Mutants of a minibinder designed against a DUF433 domain-containing protein

The target is a DUF433 domain-containing protein from Cyanophyceae.

Target sequence: MQTIVDISTLITQTHGICGGRPRIAGTRTTVQTIAVDFNAGMKPEEIIQQRPHLDLAKVYAALAYYYSNKELIDLEITNYYQDFAHLEASYANR

Starting binder sequence: MKYEVRFSPDVEKKDAEIIREEIQNAPDLESLVFKTKNGNLFFYLKRGGVTIFFDLEDGPNTVFVKPIDKSQ

A model of the two together, with the target as the first chain:
Amino acid sequence: MQTIVDISTLITQTHGICGGRPRIAGTRTTVQTIAVDFNAGMKPEEIIQQRPHLDLAKVYAALAYYYSNKELIDLEITNYYQDFAHLEASYANR
Amino acid sequence: MKYEVRFSPDVEKKDAEIIREEIQNAPDLESLVFKTKNGNLFFYLKRGGVTIFFDLEDGPNTVFVKPIDKSQ
């Protein structure tokens, strides 16, 4: 039996999972990760390649969430790359 | 534990072979992870004098690996 999906259930936040960041429900794929791929020029059809835990509905939900919360998510993306830069520099000094 | 490991096209074949081996031989995925103060998780591997950082997503039985690429 097929049910109507409430799109709001496709994206969730859970304390302790992915730092509490918005993610696709049932996965550790964050809205942030989808936004980065999309901003790099990947189409939703390309984003789901090799990711059997995703489909177009989930990707479009993540993008809708991103554009509805763009300033906040863009800050999360900036923090992600700052964290990576600090981590990478730490390993270069070892 | 055994995962189906998938790779983005941006991961070179030689790196993919090493990464797959490490993921499948690890006692758990958390042994391959750095968690930062901001709650970000970064996966890294150091092997043969090479350090590789990668991003990892998962579903029930699958991990997807891609390089960390900050720029266009």

All structures and binding outcomes described here are computed predictions, and none has been measured experimentally.

1. K66R+D69R is predicted to make the binder bind the target better. Binder Arg66, on strand 5, keeps the lysine's salt bridge with target Asp37 and adds packing against Thr33. Loop residue Arg69 retains a backbone hydrogen bond to target Tyr81 and forms its own salt bridge with Asp37. Added positive charge near that carboxylate plausibly helps, though the mutations are not separated. This mutant becomes the template, the best design so far, against which the next is compared.

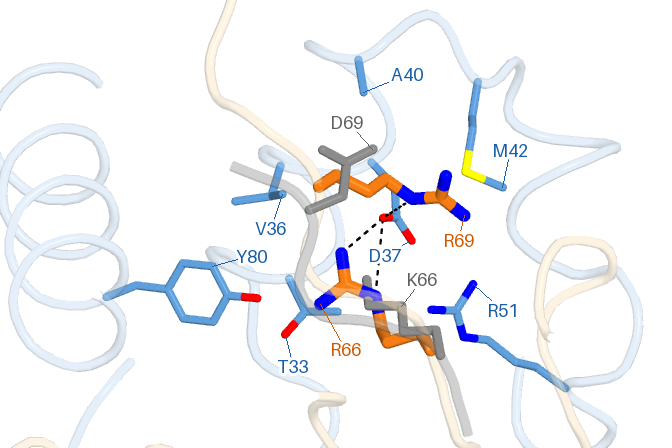
K66R+D69R near target Thr33, Asp37 and Arg51, with old side chains in gray, new ones in orange and target residues in blue. The close-ups each come from a single predicted structure, whose polar contacts are dashed; only those that persist from model to model count as bonds in the text.

2. Given D55F+S71V, the binder is expected to bind less readily. In the template, Asp55 on strand 4 hydrogen-bonds to target Tyr80, and loop residue Ser71 packs against target Tyr81. Phenylalanine cannot supply that hydrogen bond, but the mutant has no reliable predicted placement, so the cause is uncertain. The template stands.

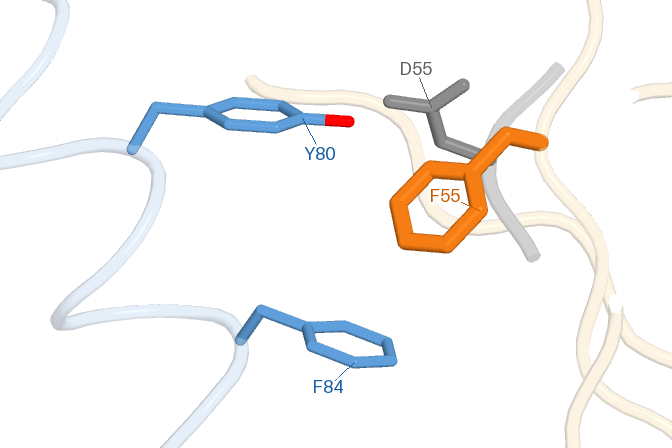
D55F with target Tyr80 and Phe84.

3. With G59E, the modelled binder holds the target far more firmly. Gly59, on strand 4, has no persistent target contact, whereas glutamate lies against target Thr27, Arg28 and His53 and hydrogen-bonds to the Arg28 backbone. A polar, acidic side chain appears to suit this loop surface and to extend the interface. The mutant becomes the template.

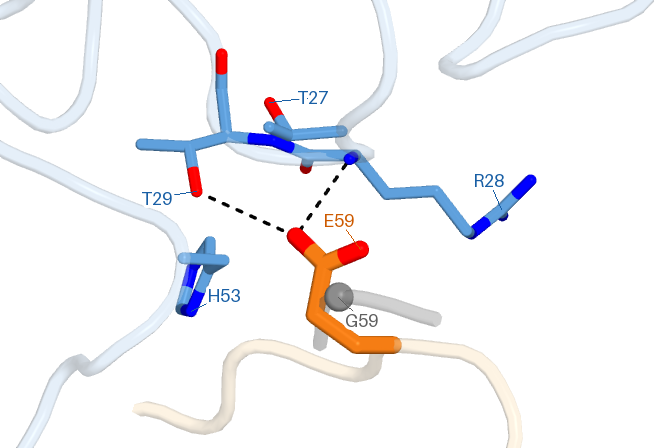
G59E with target Thr27, Arg28, Thr29 and His53.

4. F53I+R66E+S71A makes predicted binding much worse. The complex cannot be modelled with confidence. Binder Phe53, on strand 4, normally covers target Phe84, Leu87, Glu88 and Tyr91, while Arg66 pairs with target Asp37 and Ser71 makes only marginal contact. Lost aromatic surface and a charge reversal beside Asp37 are both plausible causes. The template is kept.

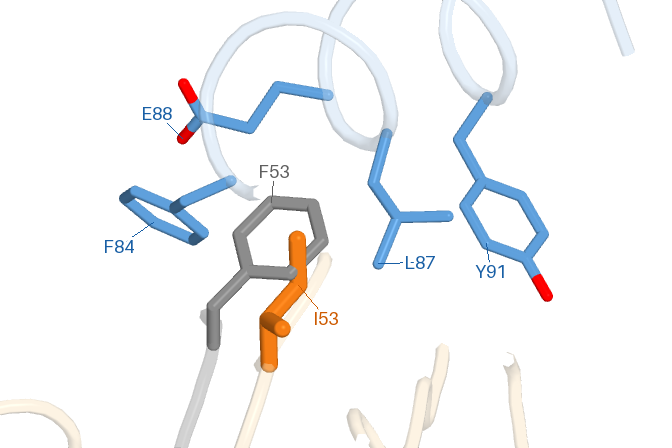
F53I with target Phe84, Leu87, Glu88 and Tyr91.

5. Carrying F53H+D55S, the binder is predicted to bind far less readily. Neither new side chain keeps a steady target contact, so the packing of binder Phe53 and the hydrogen bond from Asp55 to target Tyr80 both disappear. Histidine may be too polar for the largely hydrophobic patch around target Phe84 and Leu87, although the serine could also contribute. Neither mutation is retained.

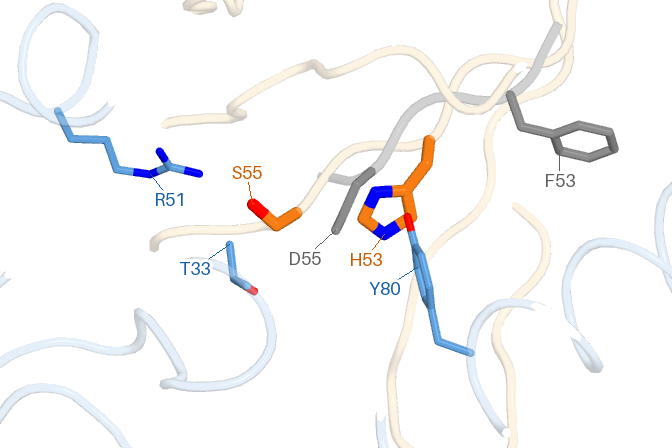
F53H+D55S, with the old binder laid onto the new pose, near target Thr33, Arg51 and Tyr80.

6. With F7H+R69K, the binder holds the target less firmly in the model. Binder position 7, on strand 1, only grazes target Gln50 with either residue. Template Arg69 contacts target Asp37, Ala40, Met42 and Tyr81, but lysine keeps only Ala40. Losing the Asp37 salt bridge is the likelier explanation, suggesting that arginine's reach and shape matter as well as its charge. The template is unchanged.

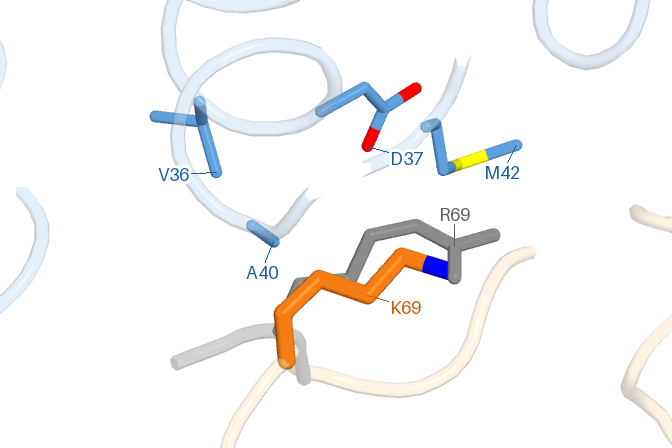
R69K with target Val36, Asp37, Ala40 and Met42.

7. S71R improves predicted binding. Serine in the binder's C-terminal loop merely brushes target Asn39 and Tyr81, while arginine packs against Thr78 and Tyr81 and hydrogen-bonds to Thr78. Its length probably lets it reach helical surface that serine cannot. The mutant becomes the template.

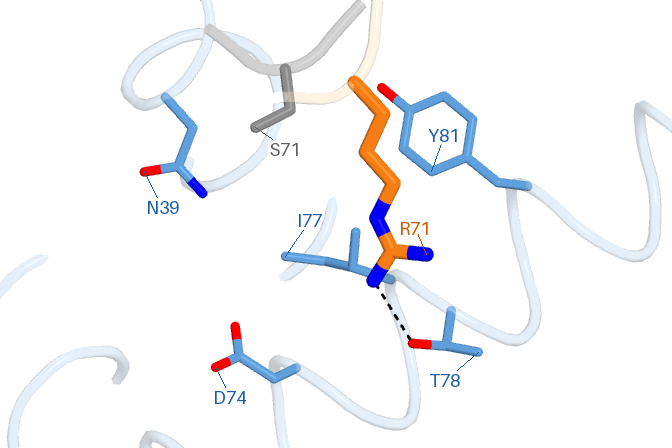
S71R with target Asn39, Thr78 and Tyr81.

8. Given D55S+E57A, the binder is expected to bind much less readily. Binder Ser55 preserves the hydrogen bond and packing with target Tyr80. Ala57, also on strand 4, loses the glutamate's salt bridge with target Arg51, hydrogen bond to Thr29 and packing against Thr33. The contacts thus point to the missing carboxylate at position 57. The template stands.

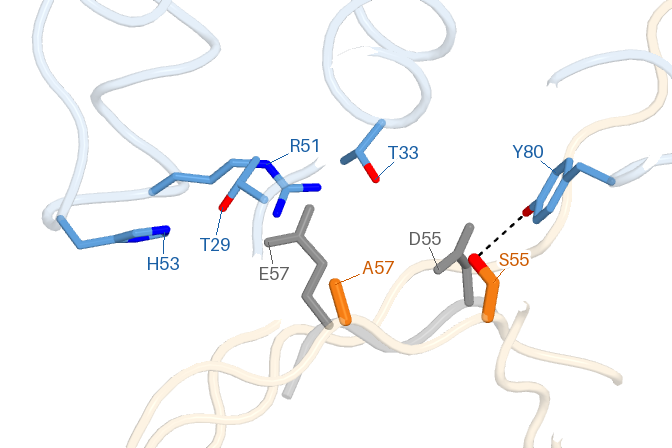
D55S+E57A with target Thr29, Thr33, Arg51 and Tyr80.

9. With K70H, the modelled binder holds the target less firmly. Both side chains at this loop position make only glancing contact with target Tyr81. A backbone hydrogen bond between binder Asp58 and target Arg28 is lost elsewhere, but the local contacts do not explain the decline. The template keeps Lys70.

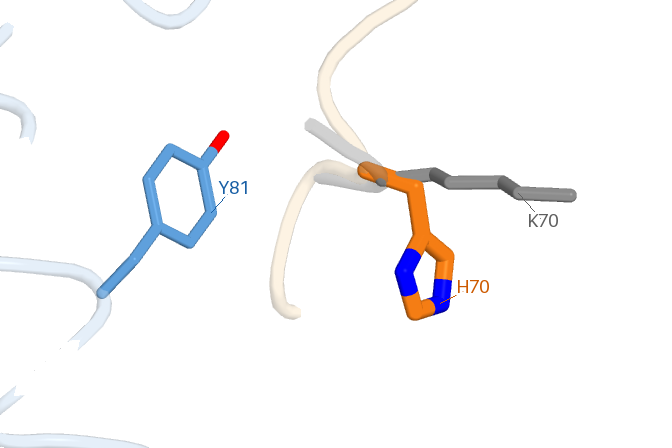
K70H with target Tyr81.

10. R6V+E12S makes predicted binding worse. On binder strand 1, Val6 still packs against target Gln50 but loses the arginine's contact with Pro52. Binder loop position 12 has no steady target contact before or after. Binder Glu59 also loses a hydrogen bond to target His53, and these small losses may add up. The mutant is set aside.

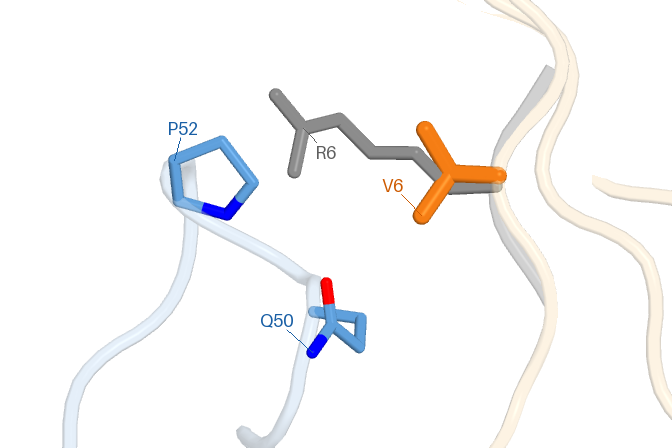
R6V with target Gln50 and Pro52.

11. Carrying R66P, the binder is predicted to bind far less readily. No dependable binding pose emerges. Proline removes the side chain that pairs with target Asp37 and packs against Thr33. Lacking a backbone amide hydrogen, it may also disrupt binder strand 5. The template keeps Arg66.

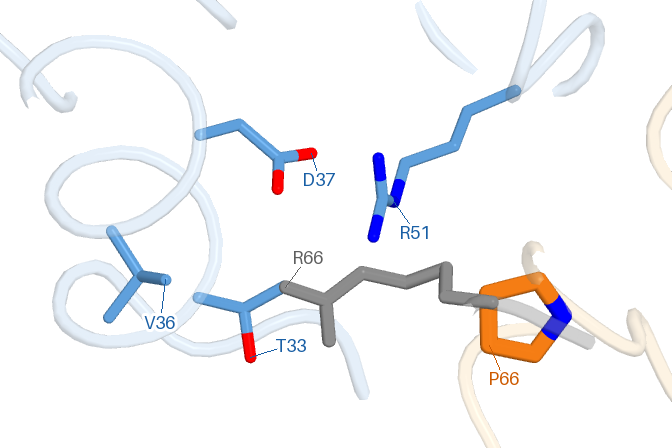
R66P with target Thr33, Val36, Asp37 and Arg51.

12. With N38E+E59G, the binder's computed hold on the target is much weaker. Its placement becomes uncertain. Binder loop residue Asn38 hydrogen-bonds to target Asp83, which a glutamate might repel, and E59G undoes the large gain of mutant 3. The reversion probably accounts for at least part of the loss. The template is kept.

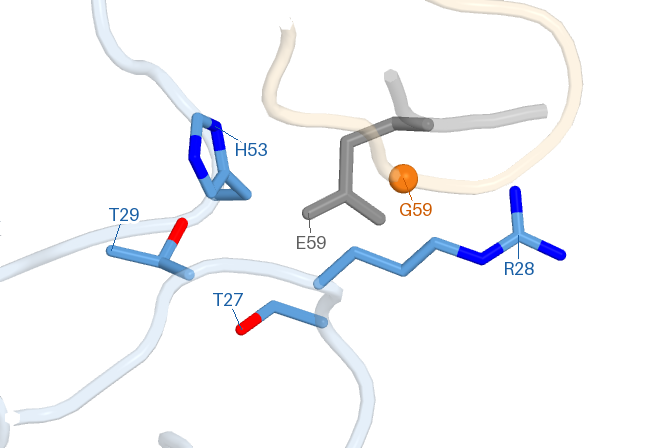
E59G with target Thr27, Arg28, Thr29 and His53.

13. D55M makes predicted binding much worse. Methionine still packs against target Tyr80 but lacks the aspartate's hydrogen bond. This single mutation suggests that binder position 55 needs a small hydrogen-bonding side chain, for which hydrophobic bulk is no substitute. The template keeps Asp55.

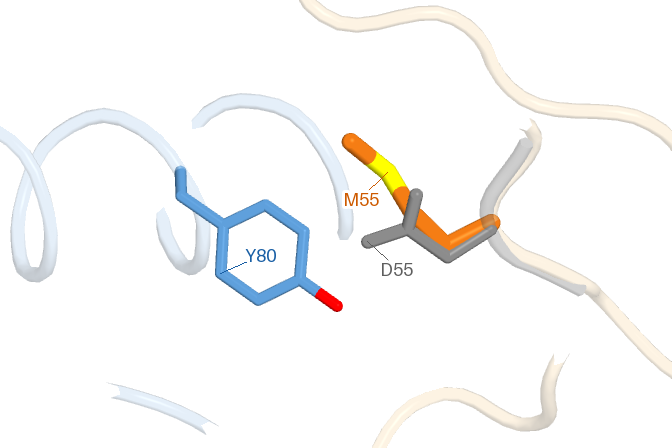
D55M with target Tyr80.

14. Given F34L+R66P, the binder is expected to bind far less readily. The model finds no convincing arrangement of the complex. Binder Phe34, on strand 2, normally rests against target Leu87 and Tyr91. Since R66P alone causes a large decline, little can be inferred about the leucine. The template stands.

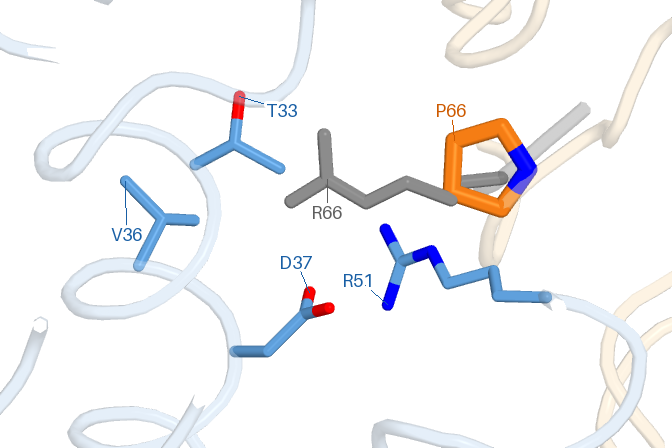
R66P, with the mutant laid onto the earlier design's pose, near target Thr33, Val36, Asp37 and Arg51.

15. With N38D+D55S, the modelled binder holds the target about as firmly as before. Binder Asp38 keeps a backbone hydrogen bond to target Arg21 but trades its bond to Asp83 for a close like charge. Ser55 again hydrogen-bonds to target Tyr80. The tolerance of serine here suggests that F53H and E57A drive the losses in mutants 5 and 8. The template is unchanged.

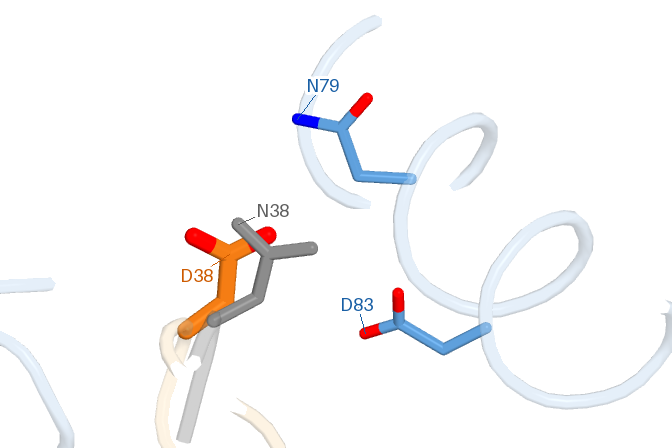
N38D with target Asn79 and Asp83.

16. F53W+D58F improves predicted binding. Binder Trp53 contacts the same target residues as phenylalanine, Phe84, Leu87, Glu88 and Tyr91, and its larger ring may cover them more fully. Phe58, on strand 4, gives up the aspartate's salt bridge and backbone hydrogen bond with target Arg28 and scarcely meets it. Tryptophan is the more plausible contributor, but is not tested alone. The mutant becomes the template.

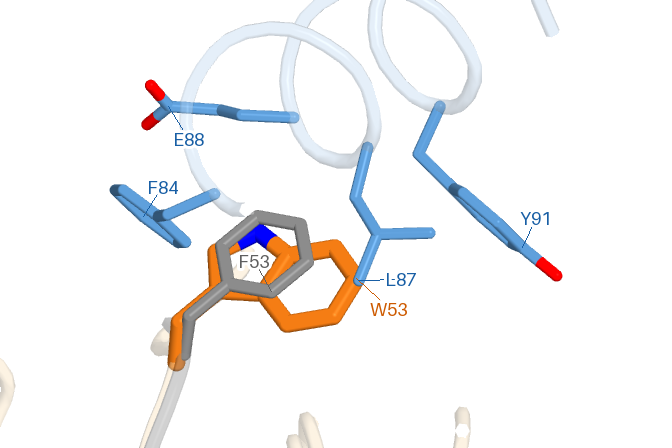
F53W with target Phe84, Leu87, Glu88 and Tyr91.

17. Carrying K70H, the new template is predicted to bind about as readily as before. Binder His70 only skims target Ala40 and Tyr81. Nearby, binder Arg69 gains packing against target Asp37 and Met42, while Arg71 loses its hydrogen bond to target Thr78, and these shifts may cancel. The template keeps Lys70.

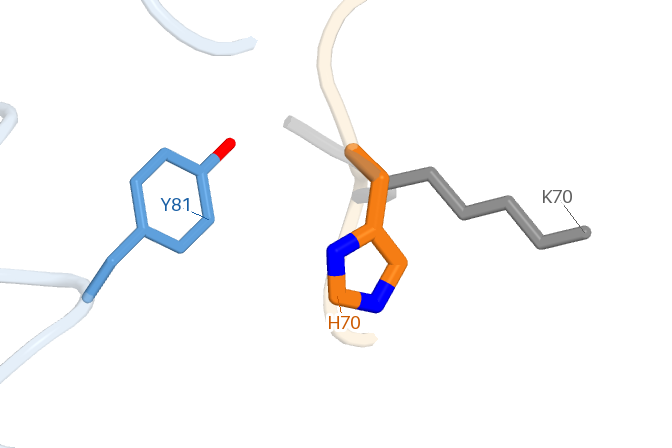
K70H with target Tyr81.

18. With R6V+F7N+K70H, the binder holds the target more firmly in the model. Binder Val6 packs against target Gln50, Asn7 hardly reaches it, and His70 now packs against target Tyr81. Binder Phe64 shifts from target Gln50 toward Pro52 and His53. Neither R6V nor K70H appears in an earlier improvement, so the gain may reflect F7N or the combination; the contacts do not settle this. The mutant becomes the template.

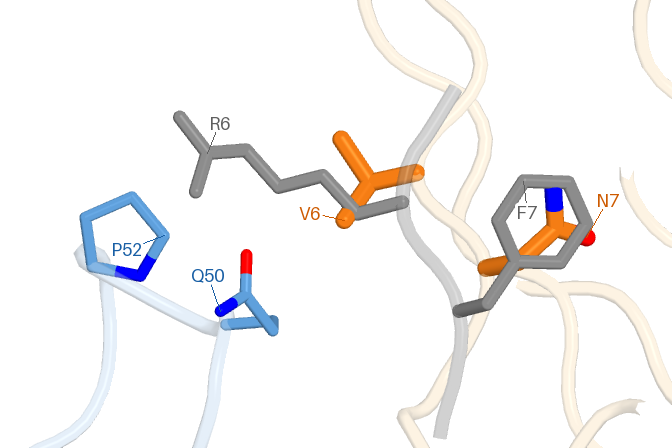
R6V+F7N with target Gln50 and Pro52.

19. R69F+H70W makes predicted binding much worse. Binder Phe69 keeps the backbone hydrogen bond to target Tyr81 but loses the Asp37 salt bridge and the packing against Asp37, Ala40 and Met42. Trp70 adds contact with target Phe84, while binder Gln72 releases target Asn39 and Ala40. As in mutant 6, removing Arg69 probably loosens the C-terminal loop's grip. The template stands.

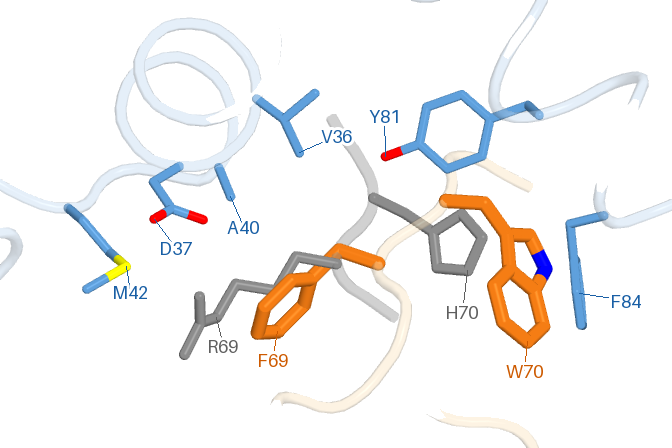
R69F+H70W with target Asp37, Ala40, Met42, Tyr81 and Phe84.

The best design overall is mutant 18, which carries R6V+F7N+F53W+D58F+G59E+K66R+D69R+K70H+S71R. Its interface is modelled with confidence, and it is predicted to bind far better than the starting binder.

Final binder sequence: MKYEVVNSPDVEKKDAEIIREEIQNAPDLESLVFKTKNGNLFFYLKRGGVTIWFDLEFEPNTVFVRPIRHRQ

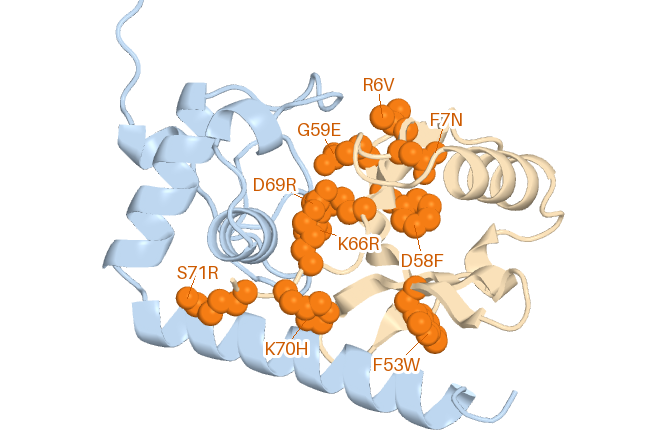
The whole final complex, with the target in pale blue, the binder in pale orange and side chains that differ from the start as orange spheres.

For this target, the predictions favor aromatic cover of the helical face bearing Tyr80, Phe84, Leu87 and Tyr91, supplied by binder Phe34, Phe42, Tyr44 and tryptophan or phenylalanine at position 53. Beside this patch, they favor a small hydrogen-bonding residue, aspartate or serine, at binder position 55 facing target Tyr80. Glutamate suits binder position 57, opposite target Arg51 and Thr29, and position 59, against target Thr27, Arg28 and His53. Arginines at binder positions 66 and 69 complement target Asp37, and arginine also outperforms serine at 71. Effects at binder positions 6, 7 and 70 are less clear and may depend on the surrounding sequence.

The predictions argue most directly against a bulky hydrophobic residue at binder position 55, proline at 66 and a return to glycine at 59. On the evidence of combined mutants, they also disfavor isoleucine or histidine at 53, removal of the carboxylate at 57, a negative charge at 66 and replacement of Arg69, even by lysine.